Designing a minibinder against adenylosuccinate lyase

The target was adenylosuccinate lyase from Lactobacillales, or possibly one domain of it: MLERYSRPEMQQIWSLQNQYQSWLEVEVLACQAWSKVGEVPEADALKITENASFTTERVQELEKVTKHDVVAFTRAVSESLGAERKWVHFGLTSTDVVDYSSGLSFKASRRRFTGRFKRVISNY

The starting binder was: GPSAVLRAIVMAYLVYSGNWKKLGYESPEDVRKDLEEIYEKSEGRDKKIAKKALKIIEEAIKNQ

Backbone model:
């Protein structure tokens, strides 16, 4: 009975953990940035910076209910916090988390061309 | 769009924290120039937030 411990299953778990860690960095960074401009209380941003955490297992459990990976993730992170959890994901969309965690530059918008238009560089 | 103001505040914070290279810029002044364009194109509440972000980045550059 070796099937339930396959190498591909373990590789998927490690890949998910790395992805979720990148998402956490975006969520924490957003709270820090919002705090700097006065939209998130500084004390709450500090608690989130220091304490926000997750486990891959908990995110996967929650995804069975939420049917949405980023929603499951933000809920799992919120479980690691107290009242400051209300600021997790503040001012973000699921797309913001995915795009910024994938290493997309803030410097210029990028569009993939497959057709008749030239690349356009613009600010975000 | 709604992500423009998020970009502005993250740009300012990363310059403030000394991490502007993570944005893909060669200088913090280049970050400020792009933030100025976000501010110019912004309206209403977003413009007020972008203005705060500009003040933060200008202070950070001045103090470096």
């Amino acid at each position: 009975m070796l099937e339930r411990y396959s190498r591909p299953e373990m590789q998927q778990i490690w890949s998910l953990q790395n992805q979720y860690q990148s998402w956490l960095e975006v969520e924490v960074l957003a709270c820090q940035a919002w705090s700097k401009v006065g939209e998130v209380p500084e004390a709450d941003a500090l608690k989130i910076t220091e304490n926000a955490s997750f486990t891959t297992e908990r995110v996967q459990e929650l995804e069975k209910v939420t049917k949405h990976d980023v929603v499951a993730f933000t809920r799992a992170v919120s479980e690691s916090l107290g009242a400051e959890r209300k600021w997790v994901h503040f001012g973000l969309t699921s797309t913001d988390v995915v795009d910024y965690s994938s290493g997309l530059s803030f410097k210029a918008s990028r569009r993939r061309f497959t057709g008749r238009f030239k690349r356009v560089i613009s600010n975000y | 769009g709604p992500s423009a103001v998020l970009r502005a505040i993250v740009m300012a914070y990363l310059v403030y924290s000394g991490n502007w290279k993570k944005l893909g810029y060669e200088s913090p002044e280049d970050v400020r120039k792009d933030l100025e364009e976000i501010y110019e194109k912004s309206e209403g509440r977003d413009k007020k937030i972008a203005k705060k972000a500009l003040k933060i980045i200008e202070e950070a550059i001045k103090n470096q």

All structures and binding outcomes here were computed, with no experimental affinity data behind them.

Candidate 1 made the swaps Y16L, L23P and G24D in the starting binder, which served as the reference. Binder Y16, in helix 1, had hydrogen-bonded to target K36; L23, in helix 2, had rested on target F106; and loop residue G24 had grazed target K107. The call was that predicted binding fell sharply. The binder shifted, and none of the new residues kept a steady contact. Proline lacks the backbone NH that a helix uses and may have distorted helix 2, though any of the swaps could have contributed.

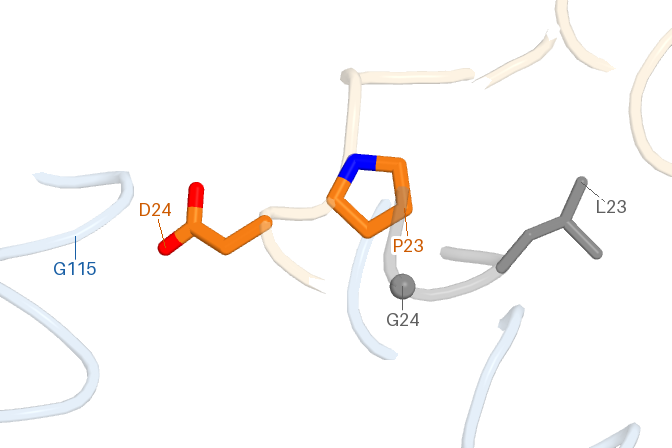
L23P and G24D near target G115, with the old binder laid onto the new pose; old side chains are gray, new ones orange and target residues blue. These views use one predicted model apiece and draw its polar contacts as dashes; the discussion ignores those that don't recur across predictions.

Candidate 2 combined Y13S, L14D and A53H. In helix 1, binder Y13 had lain across target L29, Q32, A33 and K36, and L14 had touched L29; A53, in helix 4, had brushed target V37. Incorporating these swaps was predicted to reduce affinity greatly. No reliable placement of the binder emerged, so its new contacts were unknown. Losing an aromatic ring and putting a charge beside a leucine plausibly spoiled a hydrophobic patch.

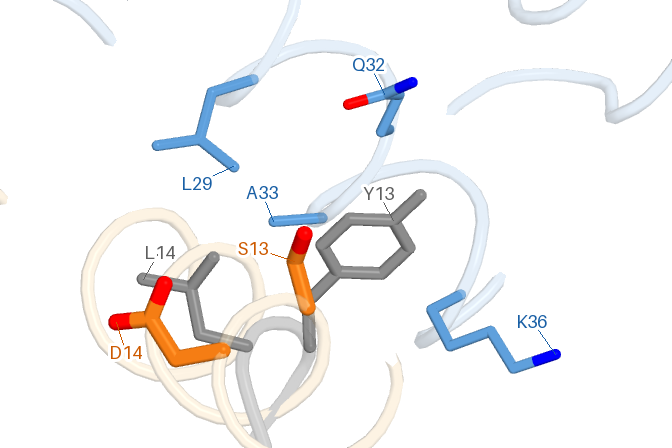
Y13S and L14D, laid onto the earlier design's pose, with target L29, Q32, A33 and K36.

Candidate 3 carried V10I, L14R and A50T. Binder V10, in helix 1, had contacted target L29 and F106, L14 had touched L29, and A50, in helix 4, had no steady partner. Following these swaps, the complex showed improved predicted binding, and this became the reference. In a shifted pose, I10 also reached target Y100, R14 stayed against L29, and T50 remained unengaged. Binder V5 gained target W34, and M11 gained F106. Isoleucine's extra carbon may have filled the hydrophobic surface better, although its share of the gain was not isolated.

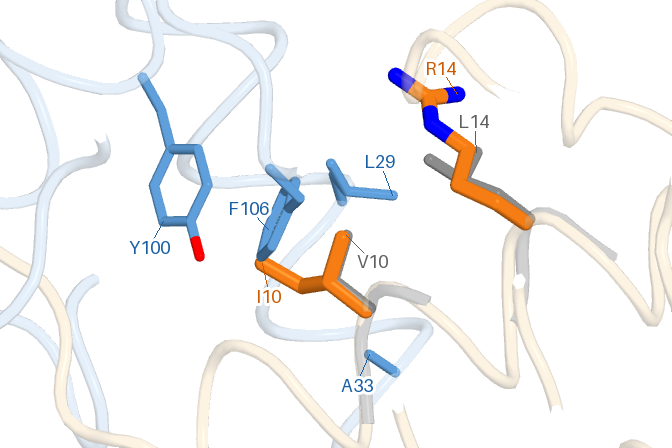
V10I and L14R with target L29, A33, Y100 and F106.

Candidate 4 introduced G1K, Y13Q and E37D. The binder's terminal G1 had skimmed target T95, D96, D99 and N123, Y13 had covered target L29, Q32, A33 and K36, and E37, in helix 3, had no lasting contact. The prediction put binding far down. Q13 kept all four neighbours, while K1 and D37 held none. The pose moved, parting binder P2 from target Y100 and binder I49 from target W34. Glutamine may reach the same residues as tyrosine without burying as much surface.

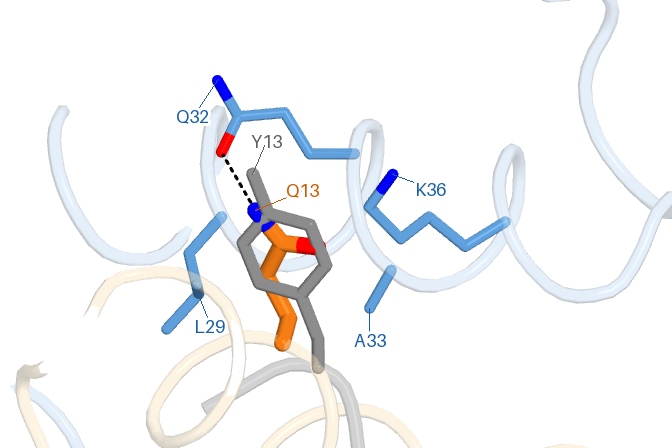
Y13Q with target L29, Q32, A33 and K36.

Candidate 5 paired Y16E with Y25W. Binder Y16 had leaned on target K36, and loop residue Y25 on target K107. Making both swaps was expected to weaken affinity severely. Yet the shifted model looked attractive: E16 formed a salt bridge with K36, W25 stayed on K107, and binder Y13 and K52 gained hydrogen bonds to target Q32 and the V37 backbone, respectively. These contacts did not explain the loss, a reminder that added polar bonds need not pay off.

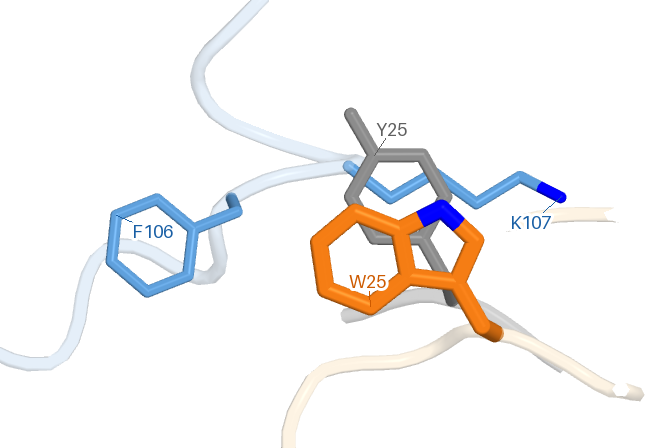
Y25W with target F106 and K107.

Candidate 6 brought together L6F, L23Q and D34Y. Binder L6, in helix 1, had sat against target L92, D96 and Y100. L23 had touched target F106 and made a backbone hydrogen bond to S105, while D34, in helix 3, had no steady partner. With these swaps, the modelled complex showed badly impaired binding. F6 kept the same neighbours, but Q23 and Y34 held none. As the binder moved, its R7 and M11 left target F106, and R14 left L29. A bulky ring at position 6, a polar group at 23, or both may have unseated it.

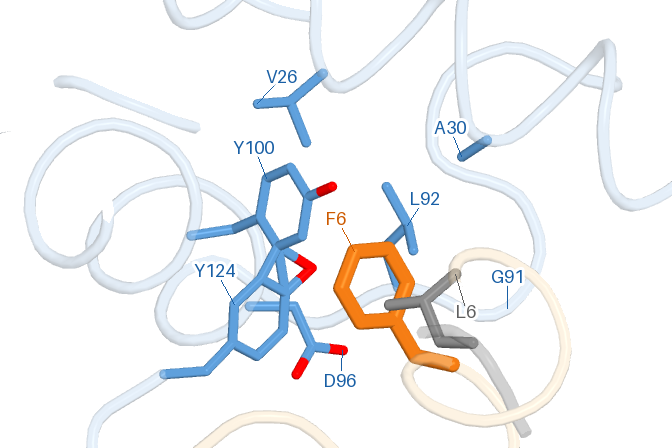
L6F with target V26, A30, G91, L92, D96, Y100 and Y124.

Candidate 7 made Y16S and K41R. Binder Y16 had rested against target K36, whereas K41, in helix 3, had no regular contact. This time the call was that predicted binding rose, and the candidate became the reference. S16 only grazed K36, and R41 stayed unengaged. Binder Y13 traded its contact with K36 for a hydrogen bond to target Q32, while the L23 bond to target S105 and the K52 contact with target V37 disappeared. The ring at position 16 thus seemed dispensable, but the contacts did not settle which swap helped.

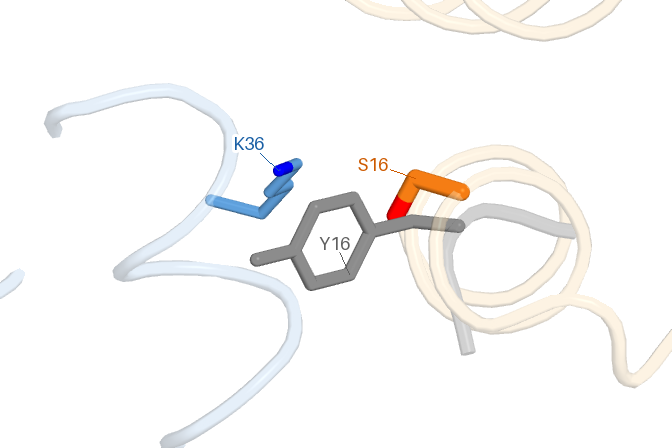
Y16S with target K36.

Candidate 8 combined L23K and I56V. Binder L23 had lain on target F106, and I56, in helix 4, on target K36 and V37. Incorporating the pair was predicted to reduce affinity. In the altered pose, K23 merely brushed target K107, and V56 kept only K36. Binder R14 gained a hydrogen bond to target Y100, and K52 a salt bridge with target E39, but these apparently could not repay the lost hydrophobic contact.

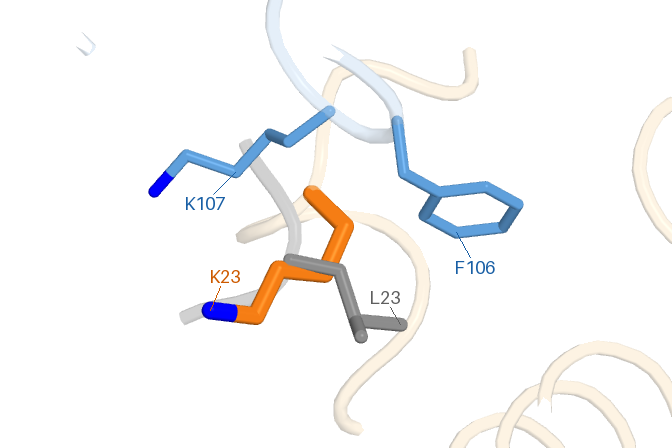
L23K with target F106 and K107.

Candidate 9 changed one residue, I9A. Binder I9, in helix 1, had pressed against target A33, W34 and V37. Following the swap, the complex showed stronger predicted binding and became the reference. A9 kept all three neighbours as the binder resettled. Binder L6 gained target A30 and W34, and I10 gained A33, while binder S3 and L6 left target D96, and I49 left W34. The small methyl group probably let helix 1 nestle closer to the target helix.

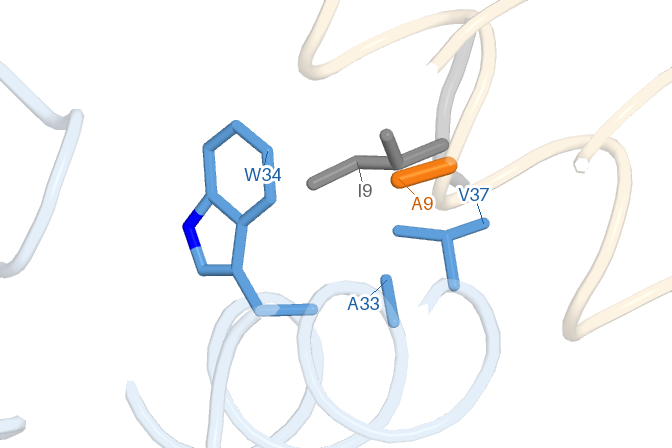
I9A with target A33, W34 and V37.

Candidate 10 carried L23A and D34S. Binder L23 had contacted target F106, and D34 had just reached target K107. On these swaps, the computed verdict was that binding went down. Neither new residue held a steady contact, the pose moved, and binder A9 lost target W34. Alanine was probably too short to reach F106, though removing a negative charge near K107 could also have mattered.

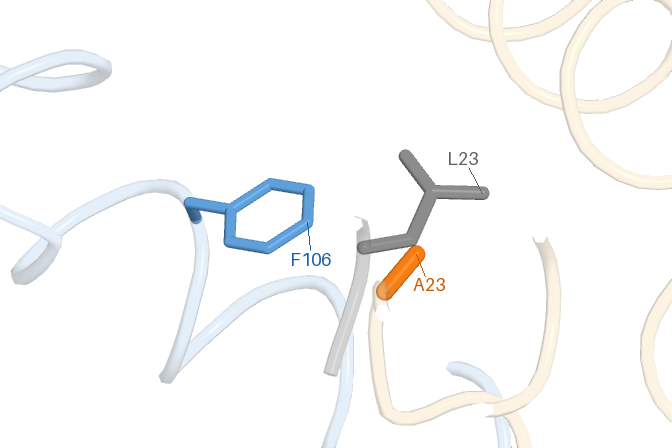
L23A with target F106.

Candidate 11 made L23F alone, again replacing the binder leucine that lay on target F106. Introducing the ring was predicted to lower affinity. F23 left F106 and only skimmed target Y100 and Y124, and the displaced binder lost the contact between its A9 and target W34. Since phenylalanine is also hydrophobic, this site appeared to depend on leucine's size and shape as well.

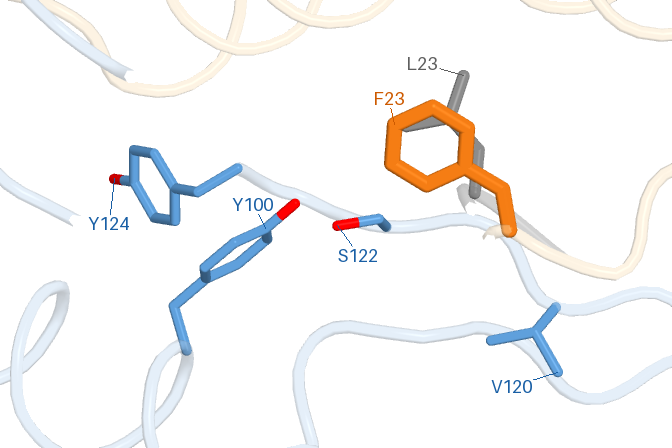
L23F with target Y100, V120, S122 and Y124, the old binder laid onto the new pose.

Candidate 12 introduced L6I, R41K and I49L. Binder L6 had touched target A30, W34 and L92, R41 had no steady partner, and I49, in helix 4, had met target V37 and E39. After these swaps, the modelled complex showed impaired binding. I6 lost L92, L49 lost V37, K41 remained unengaged, and binder A9 lost target W34. Leucine and isoleucine branch at different carbons, so even these conservative exchanges may have loosened a close fit.

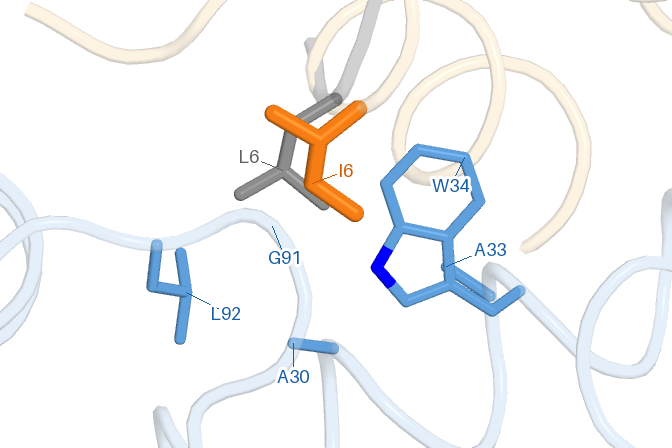
L6I with target A30, A33, W34, G91 and L92.

Candidate 13 paired R14A with S42A. Binder R14 had by then only grazed target L29, and loop residue S42 had no lasting contact. The call here was a drop in predicted binding. The pose shifted, A14 just reached target Y124, A42 held nothing, and binder A9 lost target W34. Such light original contacts offered no clear explanation.

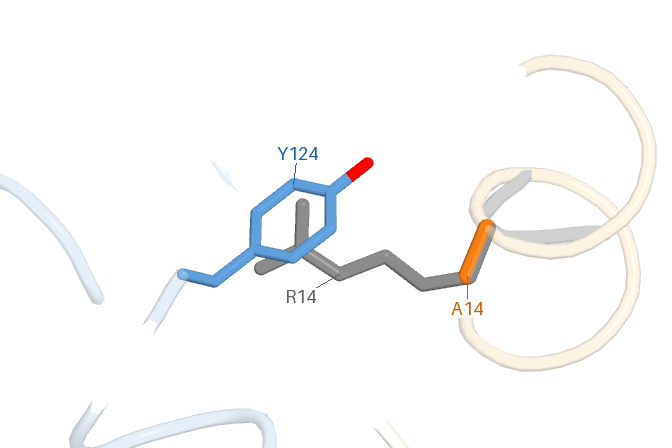
R14A with target Y124, the old binder laid onto the new pose.

Candidate 14 made the single swap I10A. Binder I10 had spanned target L29, A33 and F106. Incorporating alanine was expected to reduce affinity. A10 kept only F106, the binder moved, and its A9 lost target W34. Position 10 seemed to need enough bulk to bridge the target helix and the F106 loop, consistent with the earlier gain that included V10I.

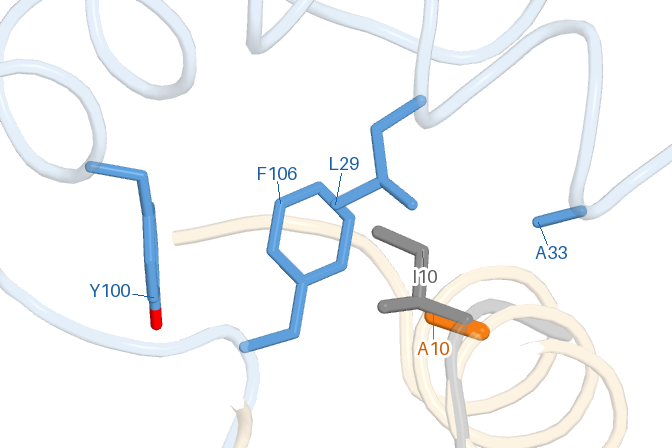
I10A with target L29, A33, Y100 and F106.

Candidate 15 made A9L, where the binder's alanine had fitted against target A33, W34 and V37. Following this swap, the complex showed much weaker predicted binding. L9 touched the same three residues, but the pose changed. Binder L6 lost target A30 and W34, and I10 lost A33, while the binder's first three residues picked up target D96 and D99. This largely reversed the rearrangement seen with I9A, suggesting that a large side chain here wedged the helices apart.

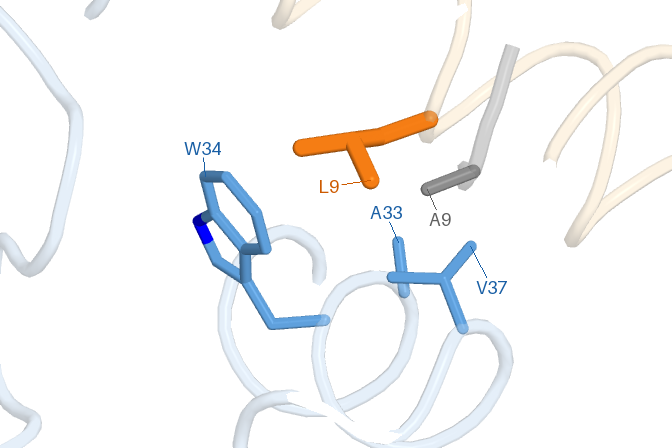
A9L with target A33, W34 and V37.

Candidate 16 made K52Q in helix 4, where the binder's lysine had lightly touched target V37. The prediction was that binding stayed about flat, so the reference was kept. Q52 settled more fully against V37. Neither the charge nor this extra contact seemed to matter much.

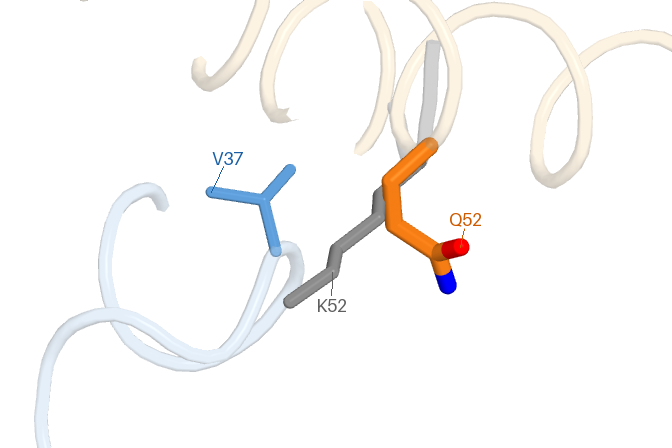
K52Q with target V37.

Candidate 17 combined R45V and I56M, both in helix 4. Binder R45 had formed a salt bridge with target E39, and I56 had rested on target K36. Incorporating these swaps was predicted to cut affinity sharply. V45 had no steady partner, M56 stayed on K36, and binder A9 lost target W34. The missing salt bridge was the likeliest cause, although the two swaps were not tested separately.

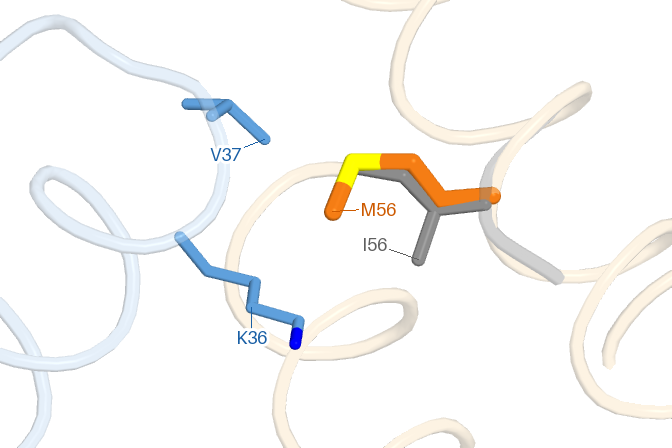
I56M with target K36 and V37, the old binder laid onto the new pose.

The best design was candidate 9, carrying I9A, V10I, L14R, Y16S, K41R and A50T. It had a confidently modelled interface and far better predicted binding than the start.

Its sequence was: GPSAVLRAAIMAYRVSSGNWKKLGYESPEDVRKDLEEIYERSEGRDKKITKKALKIIEEAIKNQ

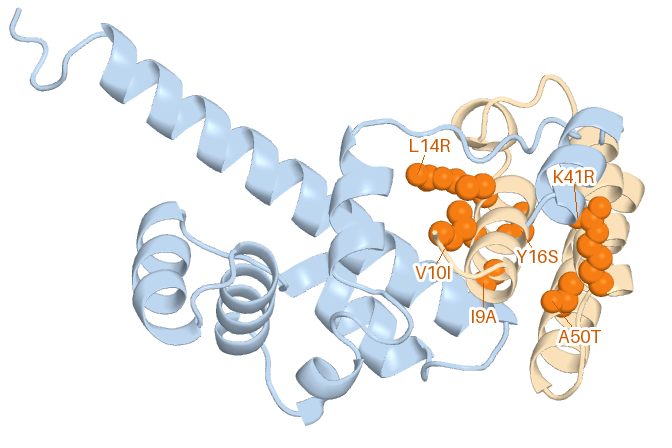
The whole final complex, with the target pale blue, the binder pale orange and side chains that differ from the start as orange spheres.

For this target, the predictions favored a close hydrophobic fit between binder helix 1 and the target helix running from L29 to V37. Single swaps gave the firmest guidance: a small alanine at binder position 9 against target A33, W34 and V37; a larger isoleucine at 10, bridging L29, A33 and F106; and leucine at 23, on F106. Combined swaps also supported keeping binder L6 against target A30, W34 and L92, and the aromatic Y13 across L29, Q32, A33 and K36. On the flanks, they supported R45 paired with target E39, Y25 on K107, and isoleucines at 49 and 56. Serine sufficed at binder position 16, and 52 accepted lysine or glutamine. The predictions argued against adding bulk at 9, trimming 10, replacing L23, or giving up hydrophobic fit for extra hydrogen bonds and salt bridges.